Biochemist: Which surface does this minibinder cover on its target, the ribosomal silencing factor RsfS from Bacillota?

The target sequence is: MQELSVAKALLASGAAEEKKARDIVVLDLRDISTITDFFVLATGTSRPHLKAIMDAIEERLEESGHRLLHKEGTETSGWILLDYGDVIVHIFGEQEREYYDIERLWRDGKVLTT

The starting binder, 64 residues long, is: QDRERLVAFFRPLLEVLLRRAGVGPDKIEEALRRFDEIVQSGEPDDLRDAIFEAIEELLEEVRR

A model of the two together, with the target as the first chain:
């Protein structure tokens, strides 16, 4: 079970890497939260880049049998949330990544090496 | 004025996290009202910090 959420998080981060997303971070929340196991953070440099990253992650996870449960935002809003249950993916524009500083909320979490 | 921009991001994020934590709809609505009050009363220079503190406090309440 723990192995499955790790694999899901790494599939998402791998899809983001394939599309050249920047500042990819996998935050391990298992020791500090029962809400979800991982956040996967990625940054795109333009609206088409955000869309490409989003599409690649959705495709990769769907191919592996993981269903998207909820989605917030769009590439035009500069923030996209993809909720896969035990993994939540955040895709940001460059300005939005720095502005929202979401990593601060989970500063006690562990960063998985990719 | 960045208040609206910050709310547009952090409010839906807080709602998603509360839902994942198993919090019922009435409790989620109450938490979001409290979030809104905290953000509305926050000073512009400290607004992001006030939001972080509000989210941490509200999520901590569900952890117990």
């Amino acid at each position: 079970m723990q192995e499955l959420s790790v694999a899901k998080a790494l599939l998402a981060s791998g899809a983001a890497e394939e599309k050249k997303a920047r500042d990819i971070v996998v935050l391990d929340l298992r020791d500090i939260s029962t809400i979800t196991d991982f956040f996967v953070l990625a940054t795109g440099t333009s609206r088409p880049h955000l869309k490409a990253i989003m599409d690649a992650i959705e495709e990769r996870l769907e191919e592996s049998g993981h269903r998207l449960l909820h989605k917030e935002g769009t590439e035009t809003s500069g923030w996209i949330l993809l909720d896969y249950g035990d993994v939540i993916v955040h895709i940001f524009g460059e300005q939005e990544r720095e502005y929202y500083d979401i990593e601060r909320l989970w500063r006690d979490g562990k960063v998985l090496t990719t | 004025q960045d208040r609206e921009r910050l709310v547009a991001f952090f409010r839906p994020l807080l709602e998603v996290l509360l839902r994942r934590a198993g919090v019922g709809p009435d409790k989620i609505e109450e938490a979001l009202r409290r979030f809104d009050e905290i953000v509305q009363s926050g000073e512009p220079d400290d607004l992001r910090d006030a939001i972080f503190e509000a989210i941490e406090e509200l999520l901590e309440e569900v952890r117990r």

Structural biologist: A largely hydrophobic one. The binder's first helix crosses the target's strand residues Phe39, Trp79 and Leu81, helical Tyr99 and Tyr100, and loop residue Ile35. Its third helix meets target Arg104 and Leu105. All the structures and binding effects here are predictions, not measurements.

Biochemist: Call the best design so far the reference, and build each step on it. Imagine a version differing only by D2V+V16E. How would its affinity compare?

Structural biologist: Far lower predicted affinity. In the first helix, Asp2 only grazes target Tyr99, while Val16 rests on target Leu81. The variant cannot be placed reliably. Burying a charge against leucine is a plausible cause, though the substitutions aren't separated.

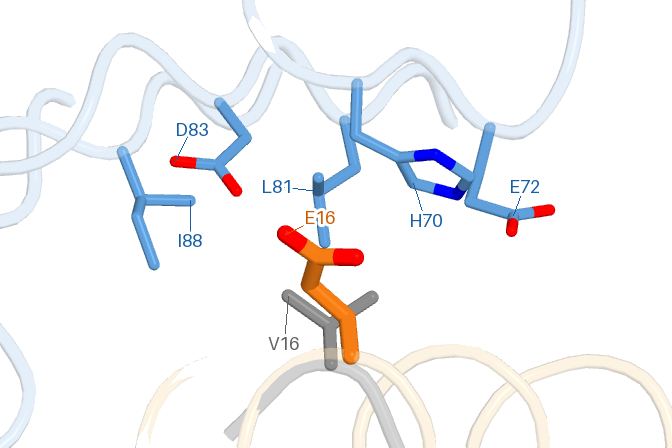
V16E near target Leu81, Asp83 and Ile88, with the old side chain gray, the new one orange and target residues blue. Here and below, any dashes link polar atoms that lie close in one sampled model; a bond that most other predictions lack is treated as absent in the text.

Biochemist: Hypothetically, would F52K+E56L make binding worse or better?

Structural biologist: Neither, as modelled. In the third helix, Lys52 keeps the phenylalanine's contact with target Leu105 but loses Arg104, while Leu56 reaches target Lys110 and Val111. Gains and losses may cancel.

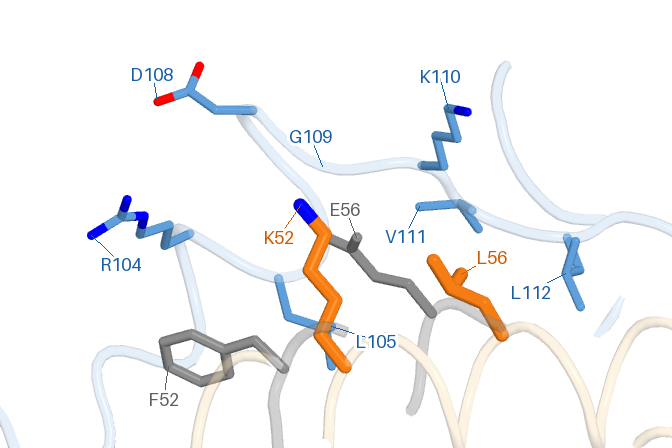
F52K+E56L beside target Arg104, Leu105, Lys110 and Val111.

Biochemist: Would R20K+E56D hurt how the binder sticks?

Structural biologist: No real effect is predicted. Lys20, in the first helix, stays against target Ile35 and adds a salt bridge to target Asp83, while Asp56, like the glutamate, only brushes target Leu105. Both substitutions conserve charge, and the added bridge brings no evident benefit.

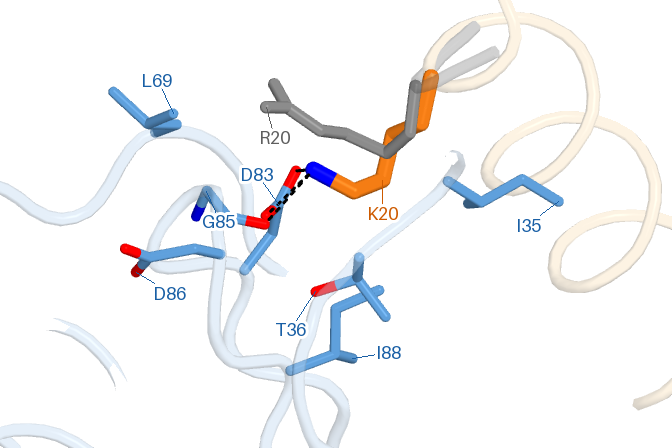
R20K among target Ile35, Asp83, Gly85 and Ile88.

Biochemist: Picture the reference with L17E+A21L. Where would its affinity fall?

Structural biologist: It is computed to be far lower. Binder Leu17 normally nestles among target Ile35, Phe39 and Trp106, with binder Ala21 also against Ile35. No dependable complex emerges, probably because a carboxylate sheds water to enter that greasy patch and gets little back. The bulkier Leu21 could contribute.

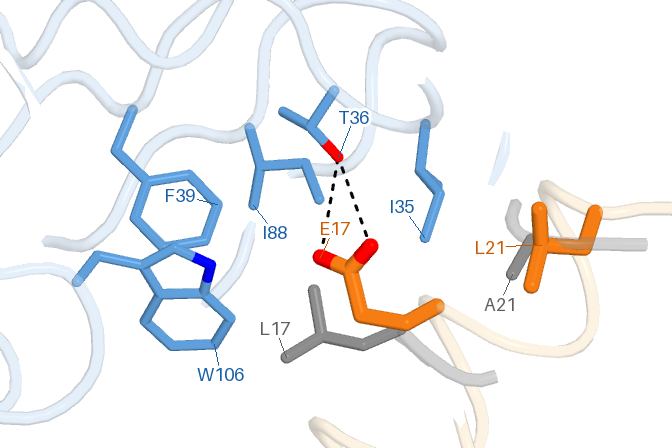
L17E+A21L near target Ile35, Phe39 and Trp106.

Biochemist: Would binding be better or worse with D2F+F9L?

Structural biologist: About the same, by prediction. The binder shifts, bringing its Phe2 onto target Arg104 and Leu105. In the first helix, Leu9 touches the same target residues as the phenylalanine, Trp79, Phe92, Tyr100 and Ile102, so that ring seems dispensable.

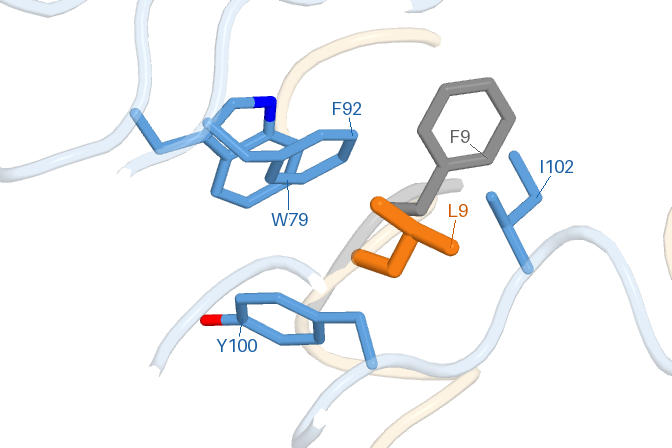
F9L with target Trp79, Phe92, Tyr100 and Ile102, the old binder laid onto the new pose.

Biochemist: Would D2F+F10L weaken the binder's hold?

Structural biologist: Yes, it's predicted to hurt badly. Binder Phe10 lies against target Tyr100 in the reference, and the variant has no trustworthy placement. Since D2F is tolerated in the previous step, suspicion falls on losing the broad aromatic face at position 10.

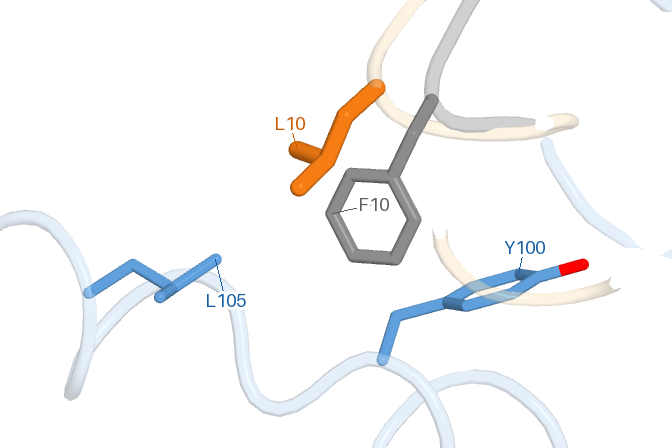
F10L beside target Tyr100 and Leu105.

Biochemist: Suppose the only difference is L17M+L59G. How does affinity compare?

Structural biologist: Lower, in the prediction. Both leucines touch target Ile35, from the first and third helices, and the new arrangement is uncertain. Methionine is more flexible, while glycine removes a side chain and tends to loosen helices, so either could be responsible.

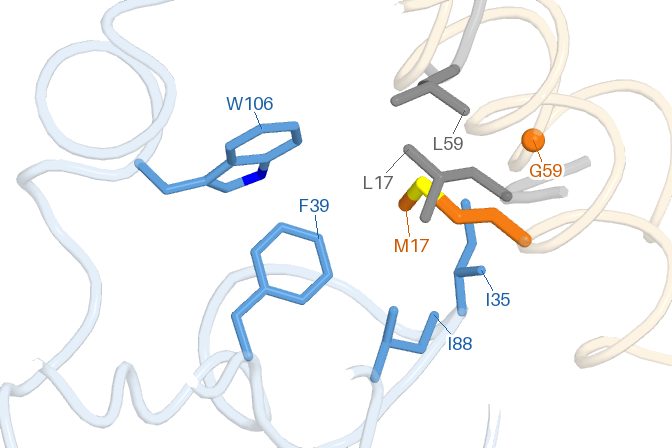
L17M+L59G around target Ile35, Phe39 and Trp106.

Biochemist: Would F10N+D49E make a worse binder or a better one?

Structural biologist: Worse, as computed. The reference sets Phe10 against target Tyr100 and pairs third-helix Asp49 with target Arg104; the variant's contacts can't be assigned. Glutamate keeps the charge, so trading the ring for a small polar amide seems the likelier cause.

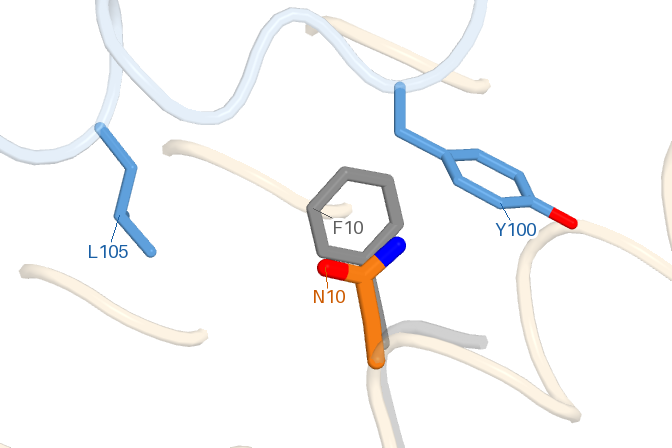
F10N beside target Tyr100 and Leu105.

Biochemist: Would D49E+F52M harm binding?

Structural biologist: No, little change is expected. Glu49 keeps the salt bridge to target Arg104, and Met52 covers target Arg104 and Leu105 as the phenylalanine does. A flexible hydrophobic chain apparently suffices there.

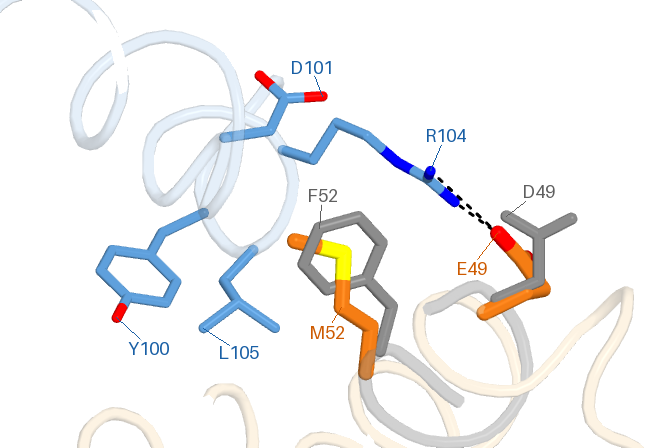
D49E+F52M next to target Arg104 and Leu105.

Biochemist: Imagine L6F+L17Y instead. What happens to affinity?

Structural biologist: It is predicted to be comparable, so the starting design remains the reference. In the first helix, Phe6 extends the leucine's contact with target Tyr99 to Tyr100. Tyr17 occupies the same patch as Leu17 and hydrogen-bonds to target Trp106. Lost packing elsewhere, including binder Ala21 against target Ile35, may offset that.

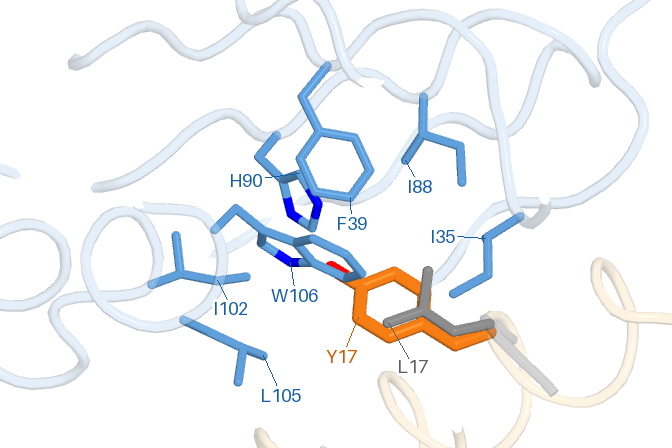
L17Y among target Ile35, Phe39 and Trp106.

Biochemist: Hypothetically, is binding worse or better with F9G+D49E?

Structural biologist: Better, the prediction says, and this becomes the reference. Gly9 gives up nearly all the ring's packing, and Glu49 lacks the bridge to target Arg104 here. However, binder Phe10 and Leu13 now reach target Trp79, and Leu13 also meets target Leu81. Removing bulk may let those neighbours settle onto the strands, though neither substitution is tested alone.

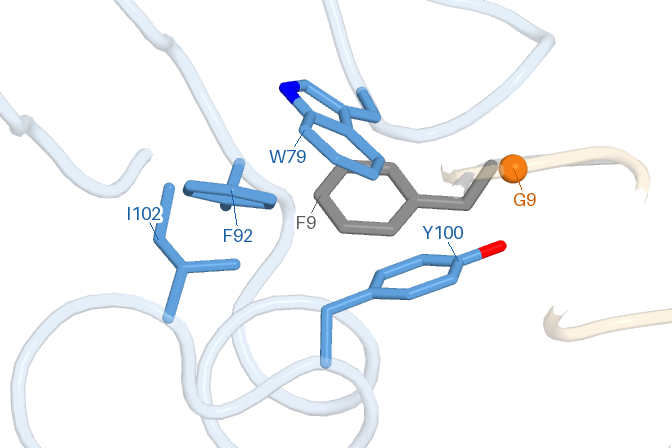
F9G facing target Trp79, Phe92, Tyr100 and Ile102.

Biochemist: Would G9E+R63L hurt how it sticks?

Structural biologist: Yes, it's predicted to hurt. Glu9 presses against target Trp79 and Tyr100, which glycine hardly reaches, while third-helix Leu63 touches target Ile35 just as the arginine does. A charge against aromatic rings is the more plausible problem.

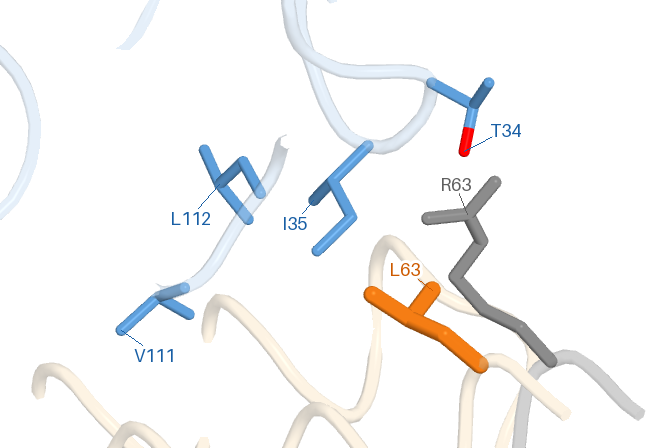
R63L near target Thr34 and Ile35.

Biochemist: Take a version differing only by L17E+E56P. How would it compare?

Structural biologist: Lower modelled affinity, with no reliable docking. Glutamate again replaces the leucine facing target Ile35 and Trp106. Binder Glu56 has no lasting target contact to lose, but proline could distort the third helix.

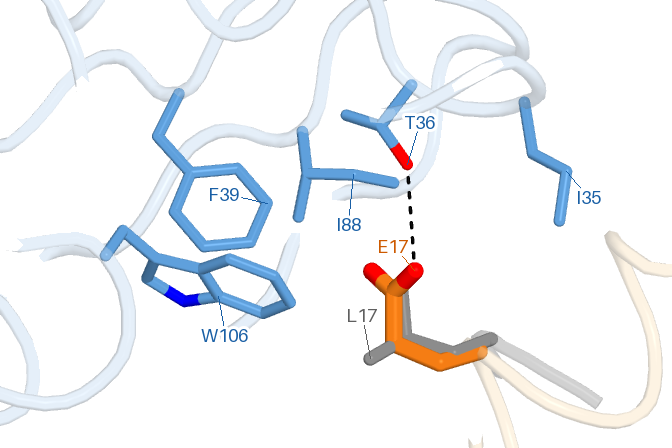
L17E facing target Ile35, Phe39 and Trp106.

Biochemist: Would E56R+R63L worsen binding or improve it?

Structural biologist: Improve it, by prediction, and both carry forward. Arg56 makes a new hydrogen bond to the backbone of target Leu105, and Leu63 keeps the contact with target Ile35. Arginine's reach may help, but the credit can't be divided. Seeing R63L here also strengthens the case against Glu9.

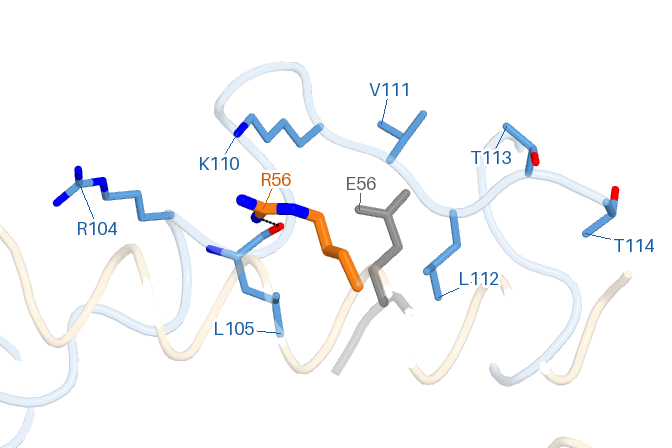
E56R near target Arg104, Leu105 and Val111.

Biochemist: Would Q1P+L13H damage the interaction?

Structural biologist: Yes, a large loss is predicted. Pro1, at the binder's tip, only skims target Tyr99. Binder Leu13 sits among target Trp79, Leu81 and Ile102; histidine loses Ile102, meets target Glu72 and hydrogen-bonds to the Trp79 backbone. Binder Leu17 also leaves target Ile35. New polar contacts apparently can't replace that hydrophobic fit.

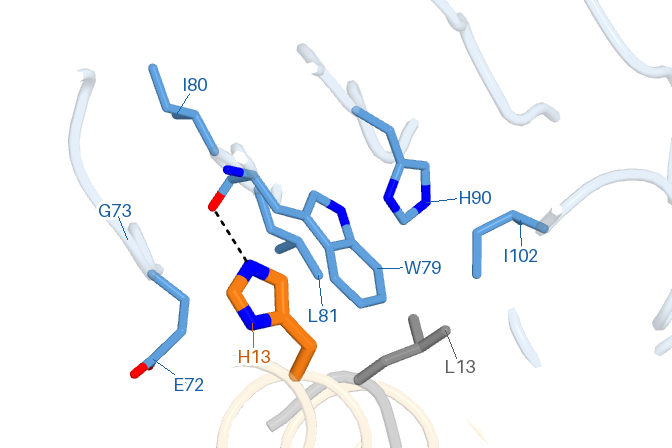
L13H among target Glu72, Trp79, Leu81 and Ile102.

Biochemist: Imagine the reference with just Q1P+L6M. How is its affinity?

Structural biologist: Roughly unchanged, as computed, so the reference stands. Position 1 has no persistent contact either way. Met6 gains a backbone hydrogen bond with target Tyr99 but loses the leucine's packing against target Tyr100. Tolerance of Pro1 here points to His13 as the previous step's problem.

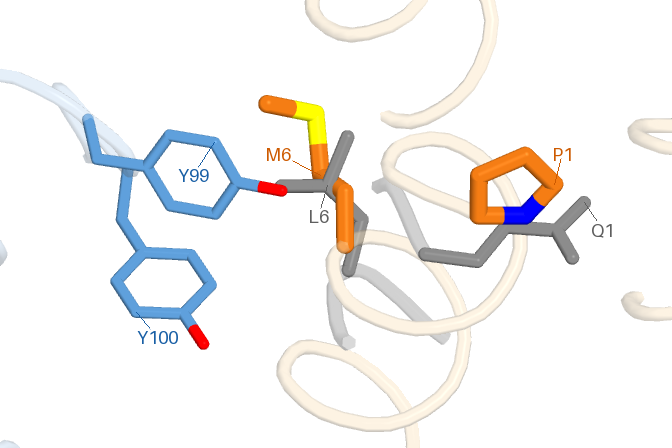
Q1P+L6M beside target Tyr99 and Tyr100.

Biochemist: Would E15R+E49A leave binding worse or better?

Structural biologist: Better, as modelled, and both join the reference. In the first helix, Glu15 has no regular target partner, whereas Arg15 forms a salt bridge with target Glu72. Ala49 gives up the bridge to target Arg104, which Glu49 makes in the outgoing reference. The new charge pair may outweigh that loss, and binder Val16 also gains target Ile88.

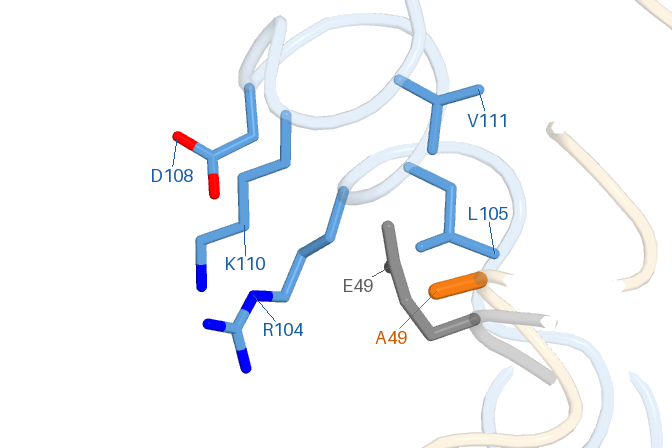
E49A near target Arg104 and Leu105.

Biochemist: Would L6M+F52Y hurt the binder's grip?

Structural biologist: No, it's actually expected to help, and both are kept. Met6 retains target Tyr99 and Tyr100 and adds the backbone hydrogen bond with Tyr99. Tyr52 stays on target Leu105 and exchanges target Val111 for Trp106. L6M's earlier neutral showing hints that the tyrosine matters, but the surrounding sequence differs.

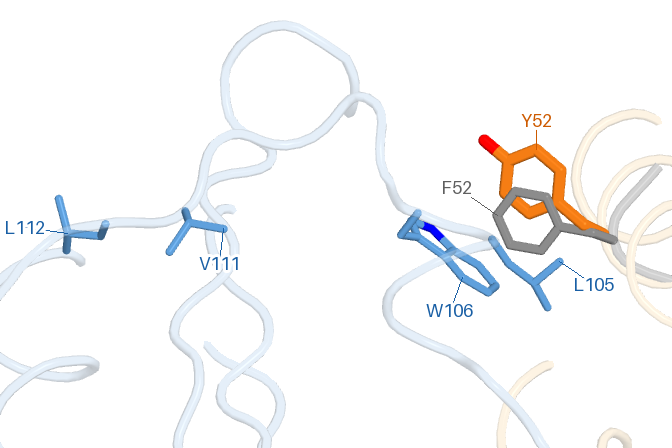
F52Y beside target Leu105, Trp106 and Val111.

Biochemist: Which design comes out best overall?

Structural biologist: That one, carrying L6M+F9G+E15R+E49A+F52Y+E56R+R63L. It is predicted to bind far better than the start, with a confidently modelled interface.

Its sequence is: QDRERMVAGFRPLLRVLLRRAGVGPDKIEEALRRFDEIVQSGEPDDLRAAIYEAIRELLEEVLR

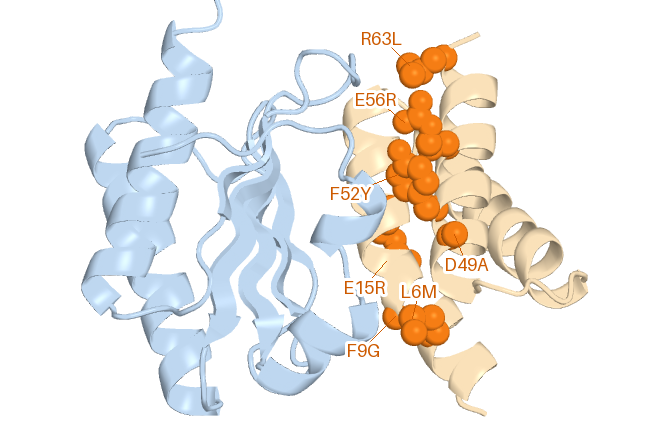
The whole final complex, with the target pale blue, the binder pale orange and side chains that differ from the start as orange spheres.

Biochemist: So what does this target want from a binder?

Structural biologist: The predictions favor a hydrophobic stripe along the first helix: an aromatic ring at 10 against target Trp79 and Tyr100, leucine at 13 and valine at 16 over target Leu81, and leucine or tyrosine at 17 against target Ile35 and Phe39. Leucine or methionine at 6 covers target Tyr99, and glycine at 9 seems to leave room for its neighbours. On the third helix, they favor tyrosine at 52 against target Leu105 and Trp106, with leucines at 59 and 63 on target Ile35.

Charges appear to suit the rim, where binder Arg15, Arg20 and Asp46 pair with target Glu72, Asp83 and Arg104, respectively. Because substitutions come in pairs, each assignment is an inference. Still, the predictions argue against glutamate at binder positions 9, 16 or 17, histidine at 13, removing the ring at 10, and putting glycine at 59 or proline at 56 in the third helix.